The starting design is a nanobody set against a WD domain, G-beta repeat protein from Trichostrongylidae.

Starting nanobody: EVQLVESGGGLVQPGGSLRLSCAASGFTFGDHGMSWVRQAPGKGLEWVSYIMADSDYTNYADSVKGRFTISRDNSKNTLYLQMNSLRAEDTASYYCARLDVADPDDNVWGQGTLVTVSS

Target: MDDFHQSLNHQQVSLFSEPVFCLATTSSYVACGSAKPPIVLLPPSDIESERIKVNYPPSSRGVGSMAFSTSGKTLVAGFWDGSIRAFSVKKLTILLYLDLHSETIAQMVWSEVNGDEHLVVASMDEKLSLWKLK

All structures and binding outcomes here come from computer prediction, not from measurement. Residues are numbered sequentially along each chain, not by an antibody scheme.

The binder's CDR2 loop and framework Trp47 lie along the target strand from Leu96 to Leu98, while binder Lys65 pairs with target Asp99. CDR3 spans target Leu133, Trp110 and the loop from Ser69 to Lys73. CDR1 meets target Lys134, the end of the chain shown. Each trial mutates the baseline, meaning the best binder design so far.

## Trial 1

Binder His32 grazes target Lys134, and binder Asn59 rests on target Tyr97, hydrogen-bonding to its backbone. What does H32D+N59W do?

Result: The pair is computed to be highly unfavorable. No reliable pose emerges, so contacts cannot explain the loss.

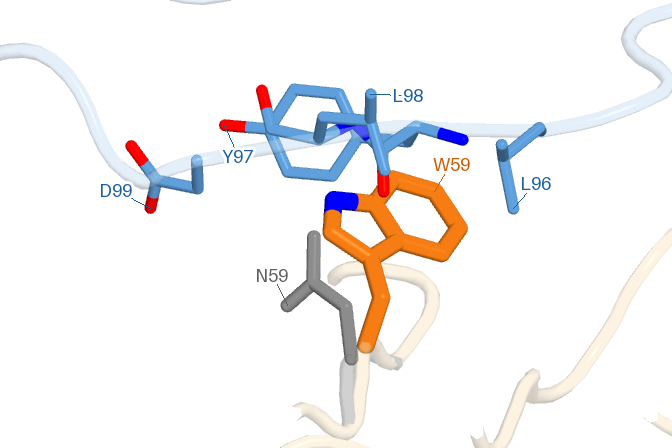
N59W overlaid on the earlier pose, with the old side chain gray, the new one orange, and target Leu96 to Asp99 blue. Dashes in these pictures mark polar contacts in a single prediction; the text goes by what most predictions agree on, which may be fewer bonds.

## Trial 2

Binder Tyr50 lies against target Leu96, while binder Leu99 only brushes target Leu95. How does Y50R+L99I fare?

Result: It is predicted to strengthen binding and becomes the baseline. Arg50 keeps the contact with target Leu96 and hydrogen-bonds to the backbone of target Leu133 and Lys134, while Ile99 makes little contact. Binder Met52 now meets target Leu133, and binder Tyr57 adds hydrogen bonds to target Asp99 and Leu100. Arginine's long, positive side chain plausibly suits the backbone oxygens at the chain's end, though neither mutation is tested alone.

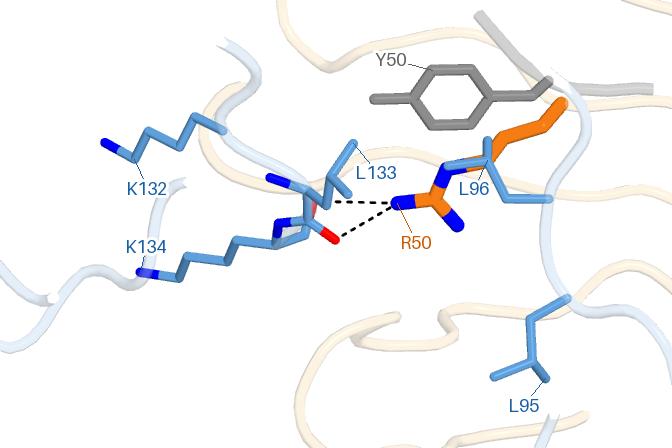
Y50R beside target Leu96, Leu133 and Lys134.

## Trial 3

Binder Ile99 skims target Leu95, Leu133 and Lys134, and binder Asp105 forms a salt bridge with target Lys73. What follows from I99L+D105S?

Result: Predicted binding is about unchanged, and the baseline stays. Leu99 is just as peripheral, and Ser105 hydrogen-bonds to target Lys73, perhaps making up for the salt bridge. That leucine can return suggests Arg50 matters more in trial 2.

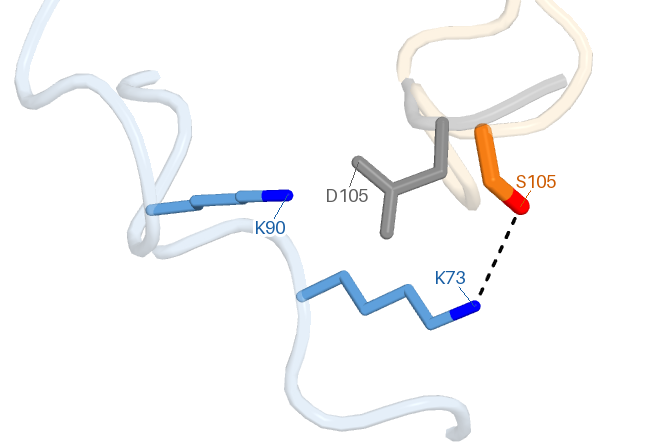
D105S near target Lys73 and Lys90.

## Trial 4

Binder Asp100 hardly reaches target Leu133 and Lys134, whereas binder Asp105 pairs with target Lys73. How does D100F+D105Q compare?

Result: It underperforms in silico. Phe100 makes little contact, and Gln105 leans on target Lys73 without a polar bond. Binder Arg50 and Met52 both lose their hold on target Leu133. Any of these losses could contribute.

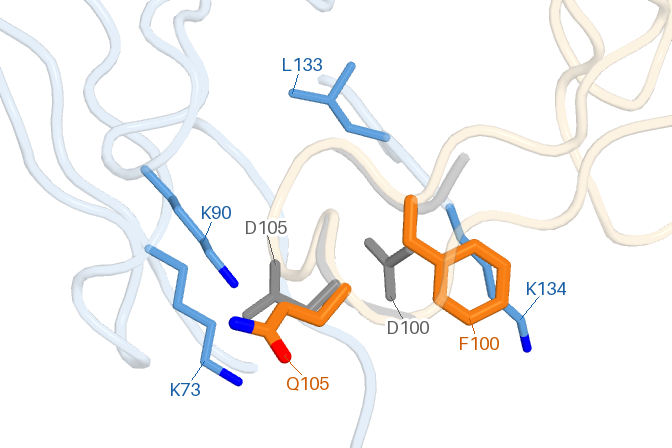
D100F+D105Q with target Lys73, Lys90, Leu133 and Lys134.

## Trial 5

Binder Ala102 nestles against target Trp110 and Glu117, its backbone hydrogen-bonded to target Ser69 and Ser71. Binder Asp105 holds target Lys73. What happens with A102G+D105P?

Result: The mutations are predicted to diminish binding greatly, and no dependable pose is found. Flexible glycine and restrictive proline may together distort CDR3.

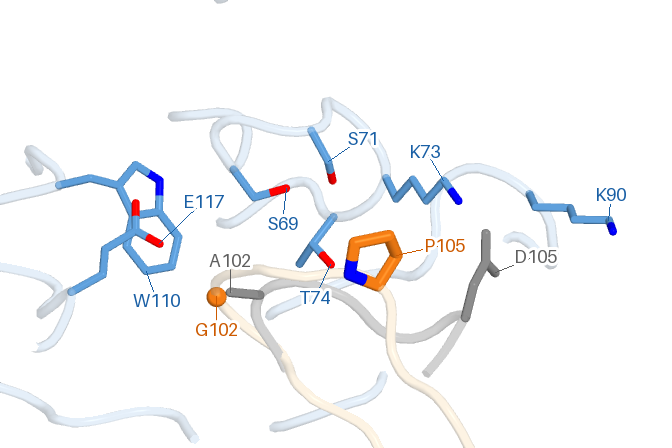
A102G+D105P with target Ser69, Ser71, Lys73, Trp110 and Glu117.

## Trial 6

With binder Ala102 against target Trp110 and Glu117, and binder Asp105 bridging to target Lys73, what does A102E+D105W do?

Result: It is computed to be unfavorable. Glu102 gains hydrogen bonds to target Thr70 and Trp110 but sits close to the negative target Glu117. Trp105 lies on target Lys73 and Lys90. Charge repulsion and the missing salt bridge probably outweigh the new contacts.

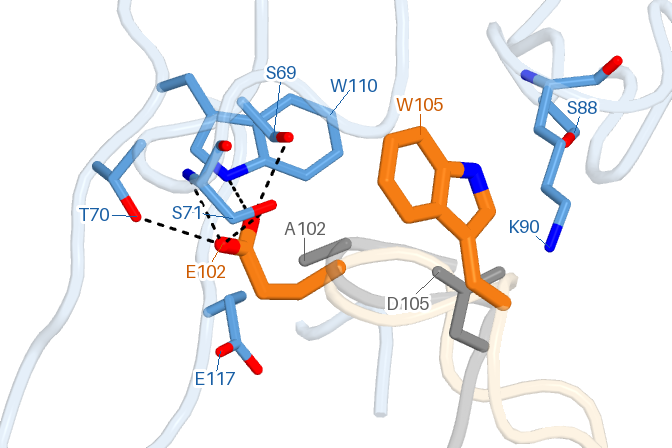
A102E+D105W among target Thr70, Lys90, Trp110 and Glu117.

## Trial 7

Binder Tyr57 contacts target Leu98, Leu100 and Trp131 and hydrogen-bonds to target Asp99 and nearby backbone. Binder Ala102 abuts target Trp110 and Glu117. How does Y57W+A102F fare?

Result: This variant is predicted to weaken binding. Trp57 loses the hydrogen bonds and the contact with target Leu98, while Phe102 leaves target Trp110 to lie on Ser69 and Thr70. Binder Lys65 also loses its salt bridge. The larger rings may fit these sites less well.

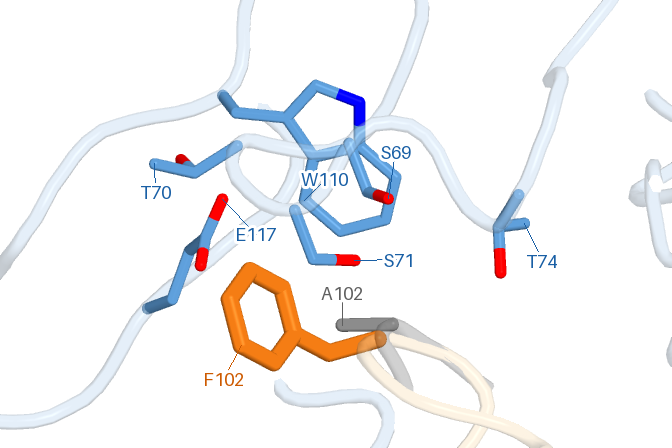
A102F beside target Ser69, Thr70, Trp110 and Glu117.

## Trial 8

Binder Arg50 links target Leu96 to the target's terminal backbone, and binder Tyr57 covers target Leu98, Leu100 and Trp131. What comes of R50I+Y57N?

Result: It underperforms in silico by a wide margin. Ile50 retains only target Leu96, Asn57 finds no lasting partner, and binder Met52 slips off target Trp131. Losing hydrogen bonds and nonpolar contact together is the likely cause.

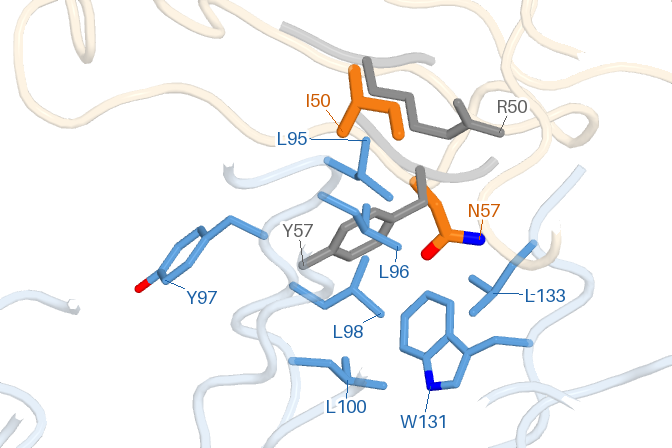
R50I+Y57N with target Leu96, Leu98, Leu100, Trp131 and Leu133.

## Trial 9

Binder Asn59 touches target Tyr97 and hydrogen-bonds to its backbone and to target Asp99. Binder Val101 sits against target Leu96 and Leu133. What does N59S+V101I do?

Result: The pair is predicted to boost binding and joins the baseline. Ser59 keeps only the bond to the backbone of target Tyr97. Ile101 preserves valine's backbone bonds to target Thr74 and Leu133 and also reaches target Leu95, while binder Met52 gains target Leu96. Fuller coverage of this leucine patch may explain the gain, although serine could share the credit.

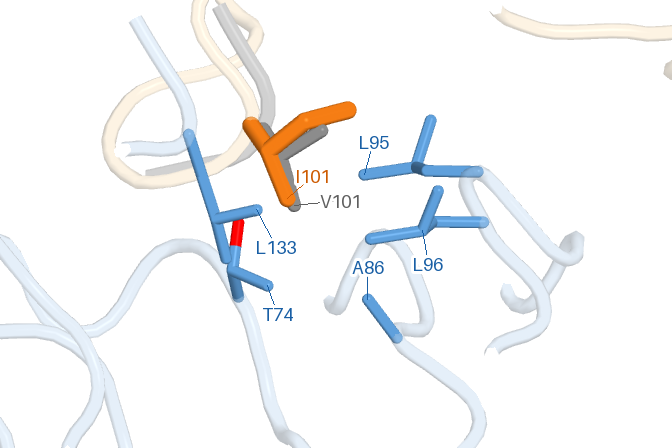
V101I among target Thr74, Leu95, Leu96 and Leu133.

## Trial 10

Binder Ile101 occupies the target's leucine patch, and the backbone of binder Ala102 bonds to target Ser69 and Ser71. How does I101F+A102S compare?

Result: It is computed to be strongly unfavorable. Phe101 adds contact with target Ala86, but Ser102 lacks alanine's backbone bonds. Binder Arg50 releases target Leu133, and binder Pro104 leaves target Leu95. The ring may wedge CDR3 out of place, though serine's effect cannot be separated.

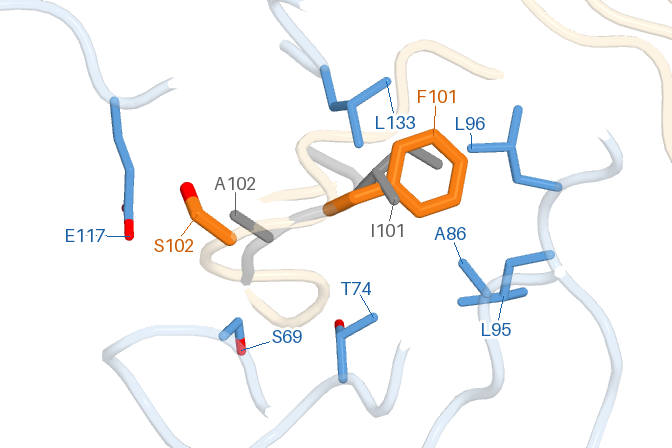
I101F+A102S with target Ser69, Ala86, Leu95, Glu117 and Leu133.

## Trial 11

Binder Gly33 bonds backbone to backbone with target Lys134, and binder Pro104 rests on target Lys73 and Leu95. What follows from G33E+P104E?

Result: The change is predicted to weaken binding severely, with no trustworthy pose to inspect. Glycine and proline may each support a loop shape that glutamate cannot.

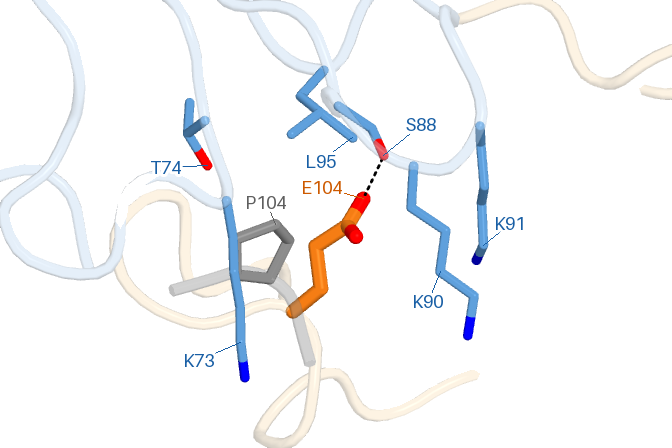
P104E near target Lys73, Lys90 and Leu95.

## Trial 12

Binder Ser59 bonds to the backbone of target Tyr97, while binder Ile99 just grazes target Leu133. What happens with S59R+I99R?

Result: In silico, it underperforms badly. Arg59 trades the backbone bond for contact with target Tyr97 and a salt bridge to target Asp99, and binder Arg99 stays marginal. Binder Asp31 pairs with target Lys132 but nears the like-charged target Asp116. Binder Trp47 lifts off target Ile94, Leu95 and Leu96, suggesting a shift that salt bridges cannot repay.

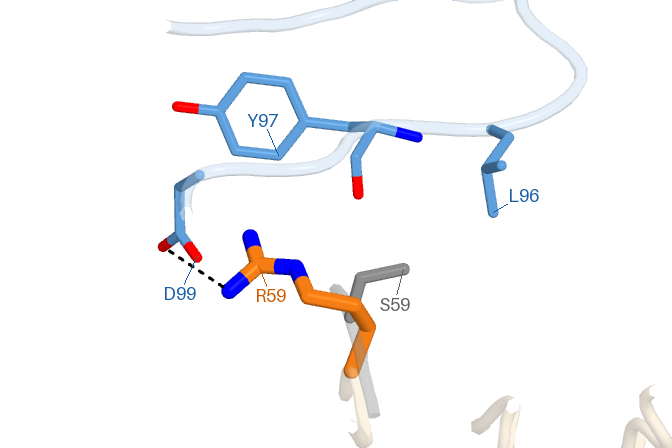
S59R beside target Leu96, Tyr97 and Asp99.

## Trial 13

Binder Arg50 hydrogen-bonds to the target backbone at Leu133 and Lys134, as binder Ser59 does at Tyr97. How does R50E+S59Q fare?

Result: It is predicted to diminish binding sharply. Glu50 bonds to the backbone of target Tyr97 instead, and Gln59 merely lies against that residue. Binder Trp47 loses target Leu95 and Leu96. Glutamate probably cannot replace arginine as a hydrogen-bond donor to the chain's end.

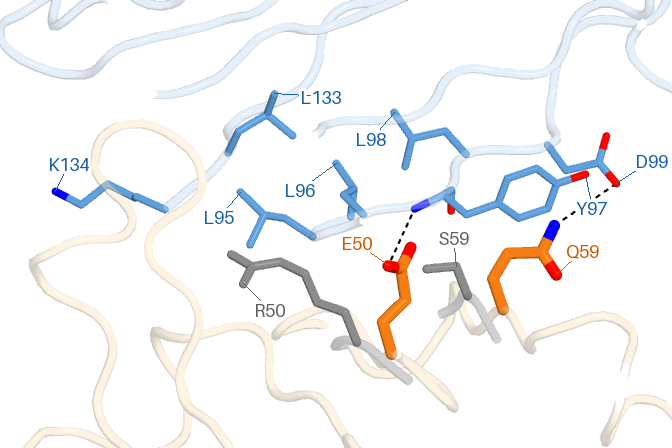
R50E+S59Q with target Leu96, Tyr97, Leu133 and Lys134.

## Trial 14

In the baseline, binder His32 presses on target Lys134 and binder Gly33 bonds to its backbone. What does H32D+G33I do?

Result: This pair is computed to be very unfavorable and yields no credible pose. Crowding at binder position 33 is possible, but H32D also appears in trial 1, so either mutation could be responsible.

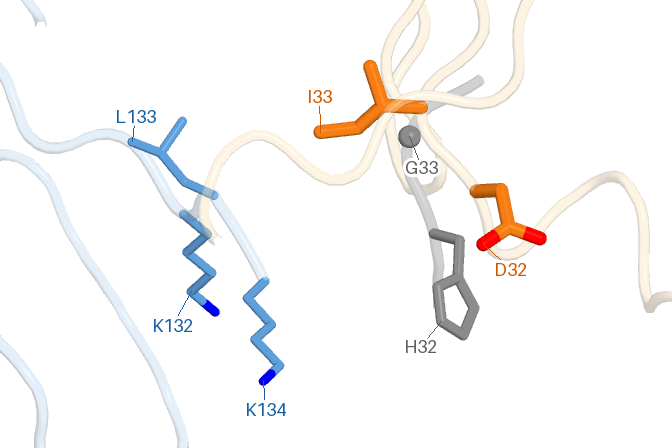
H32D+G33I near target Lys132, Leu133 and Lys134.

## Trial 15

Binder Arg50 bonds to target Leu133 and Lys134, which binder Asp100 only brushes. What comes of R50F+D100Q?

Result: It is predicted to weaken binding greatly, and the pose is too uncertain to read. Phenylalanine cannot make arginine's hydrogen bonds, but that seems only a partial explanation, since the starting design docks with tyrosine here.

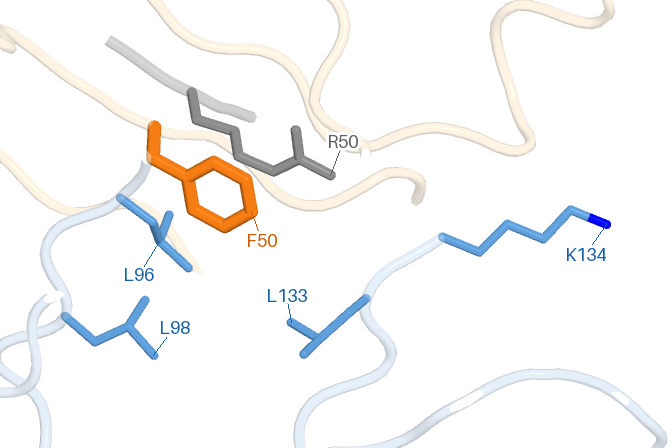
R50F with target Leu96, Leu98, Leu133 and Lys134.

## Trial 16

Binder Met52 touches target Leu96, Trp131 and Leu133, and binder Ala102 meets target Trp110 and Glu117. How does M52F+A102T compare?

Result: The variant underperforms in silico. Both positions keep their contacts, and Phe52 adds target Leu98, though binder His32 loses target Lys134. The contacts offer no clear explanation.

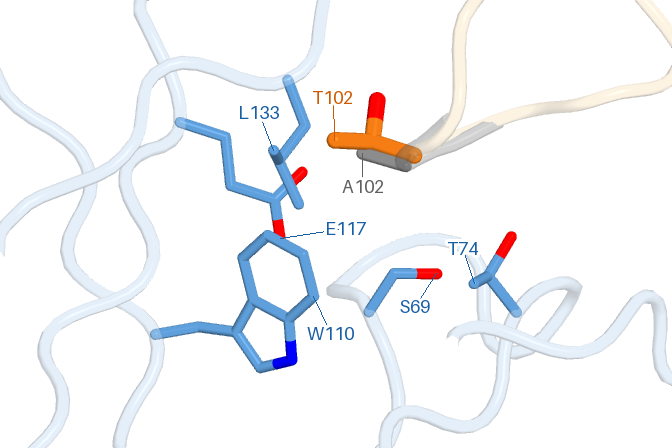
A102T beside target Ser69, Trp110 and Glu117.

## Trial 17

Binder Tyr57 engages target Leu98, Asp99, Leu100 and Trp131, while binder Asp105 pairs with target Lys73. What happens with Y57I+D105G?

Result: It is computed to be highly unfavorable. Ile57 keeps only target Trp131, and Gly105 scarcely reaches target Lys73. Loosening two separate parts of the interface probably accounts for the drop.

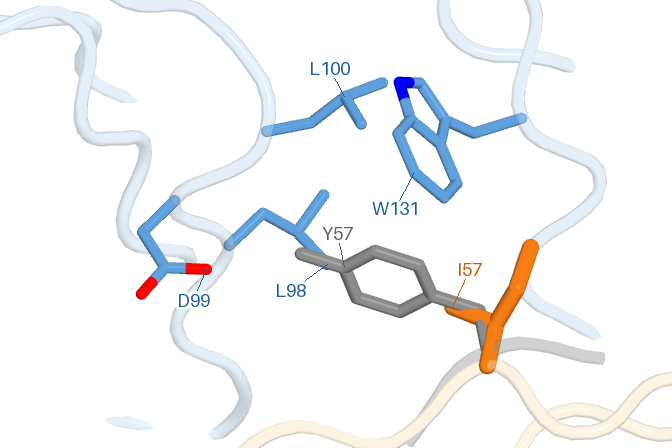
Y57I with target Leu98, Asp99, Leu100 and Trp131.

## What the predictions favor

The best design carries Y50R+L99I+N59S+V101I, from trials 2 and 9. It far outperforms the start in silico, and its interface is predicted with moderate confidence.

Final nanobody: EVQLVESGGGLVQPGGSLRLSCAASGFTFGDHGMSWVRQAPGKGLEWVSRIMADSDYTSYADSVKGRFTISRDNSKNTLYLQMNSLRAEDTASYYCARIDIADPDDNVWGQGTLVTVSS

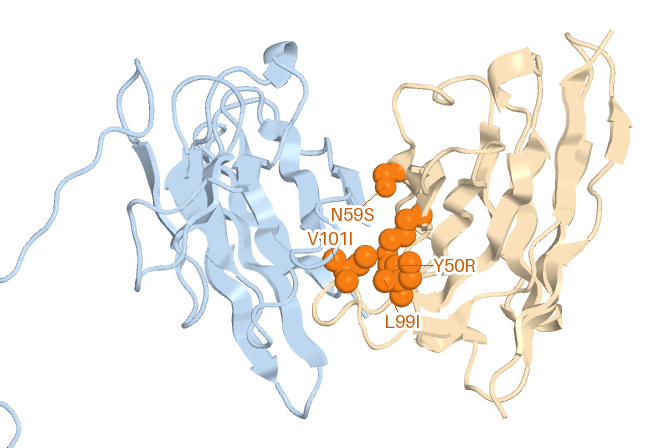
The final complex, with the target pale blue, the binder pale orange and side chains that differ from the start as orange spheres.

Because the mutations come in pairs, preferences at single positions are inferences. The predictions favor covering target Leu95, Leu96, Trp131 and Leu133 with nonpolar side chains, supplied by binder Trp47, Met52 and Ile101. They also favor hydrogen bonds to exposed target backbone, from a long, positive arginine at binder position 50, a tyrosine at 57 whose ring adds nonpolar contact, and a small polar residue at 59.

Around this core, the favored binder keeps His32 and Gly33 at the target's chain end, a small Ala102 by the target's serines, and Pro104 on target Leu95. Binder Lys65 pairs with target Asp99, and binder Asp103 and Asp105 with target Lys73, although serine appears tolerable at 105. Either leucine or isoleucine seems to serve at binder position 99.

The predictions disfavor variants that replace binder Gly33, Arg50, Tyr57 or Ala102, put bulky residues at binder position 59 or a ring at 101, or bring negative charge near target Glu117. Added contacts tend not to help in these models when they displace backbone hydrogen bonds or existing nonpolar packing.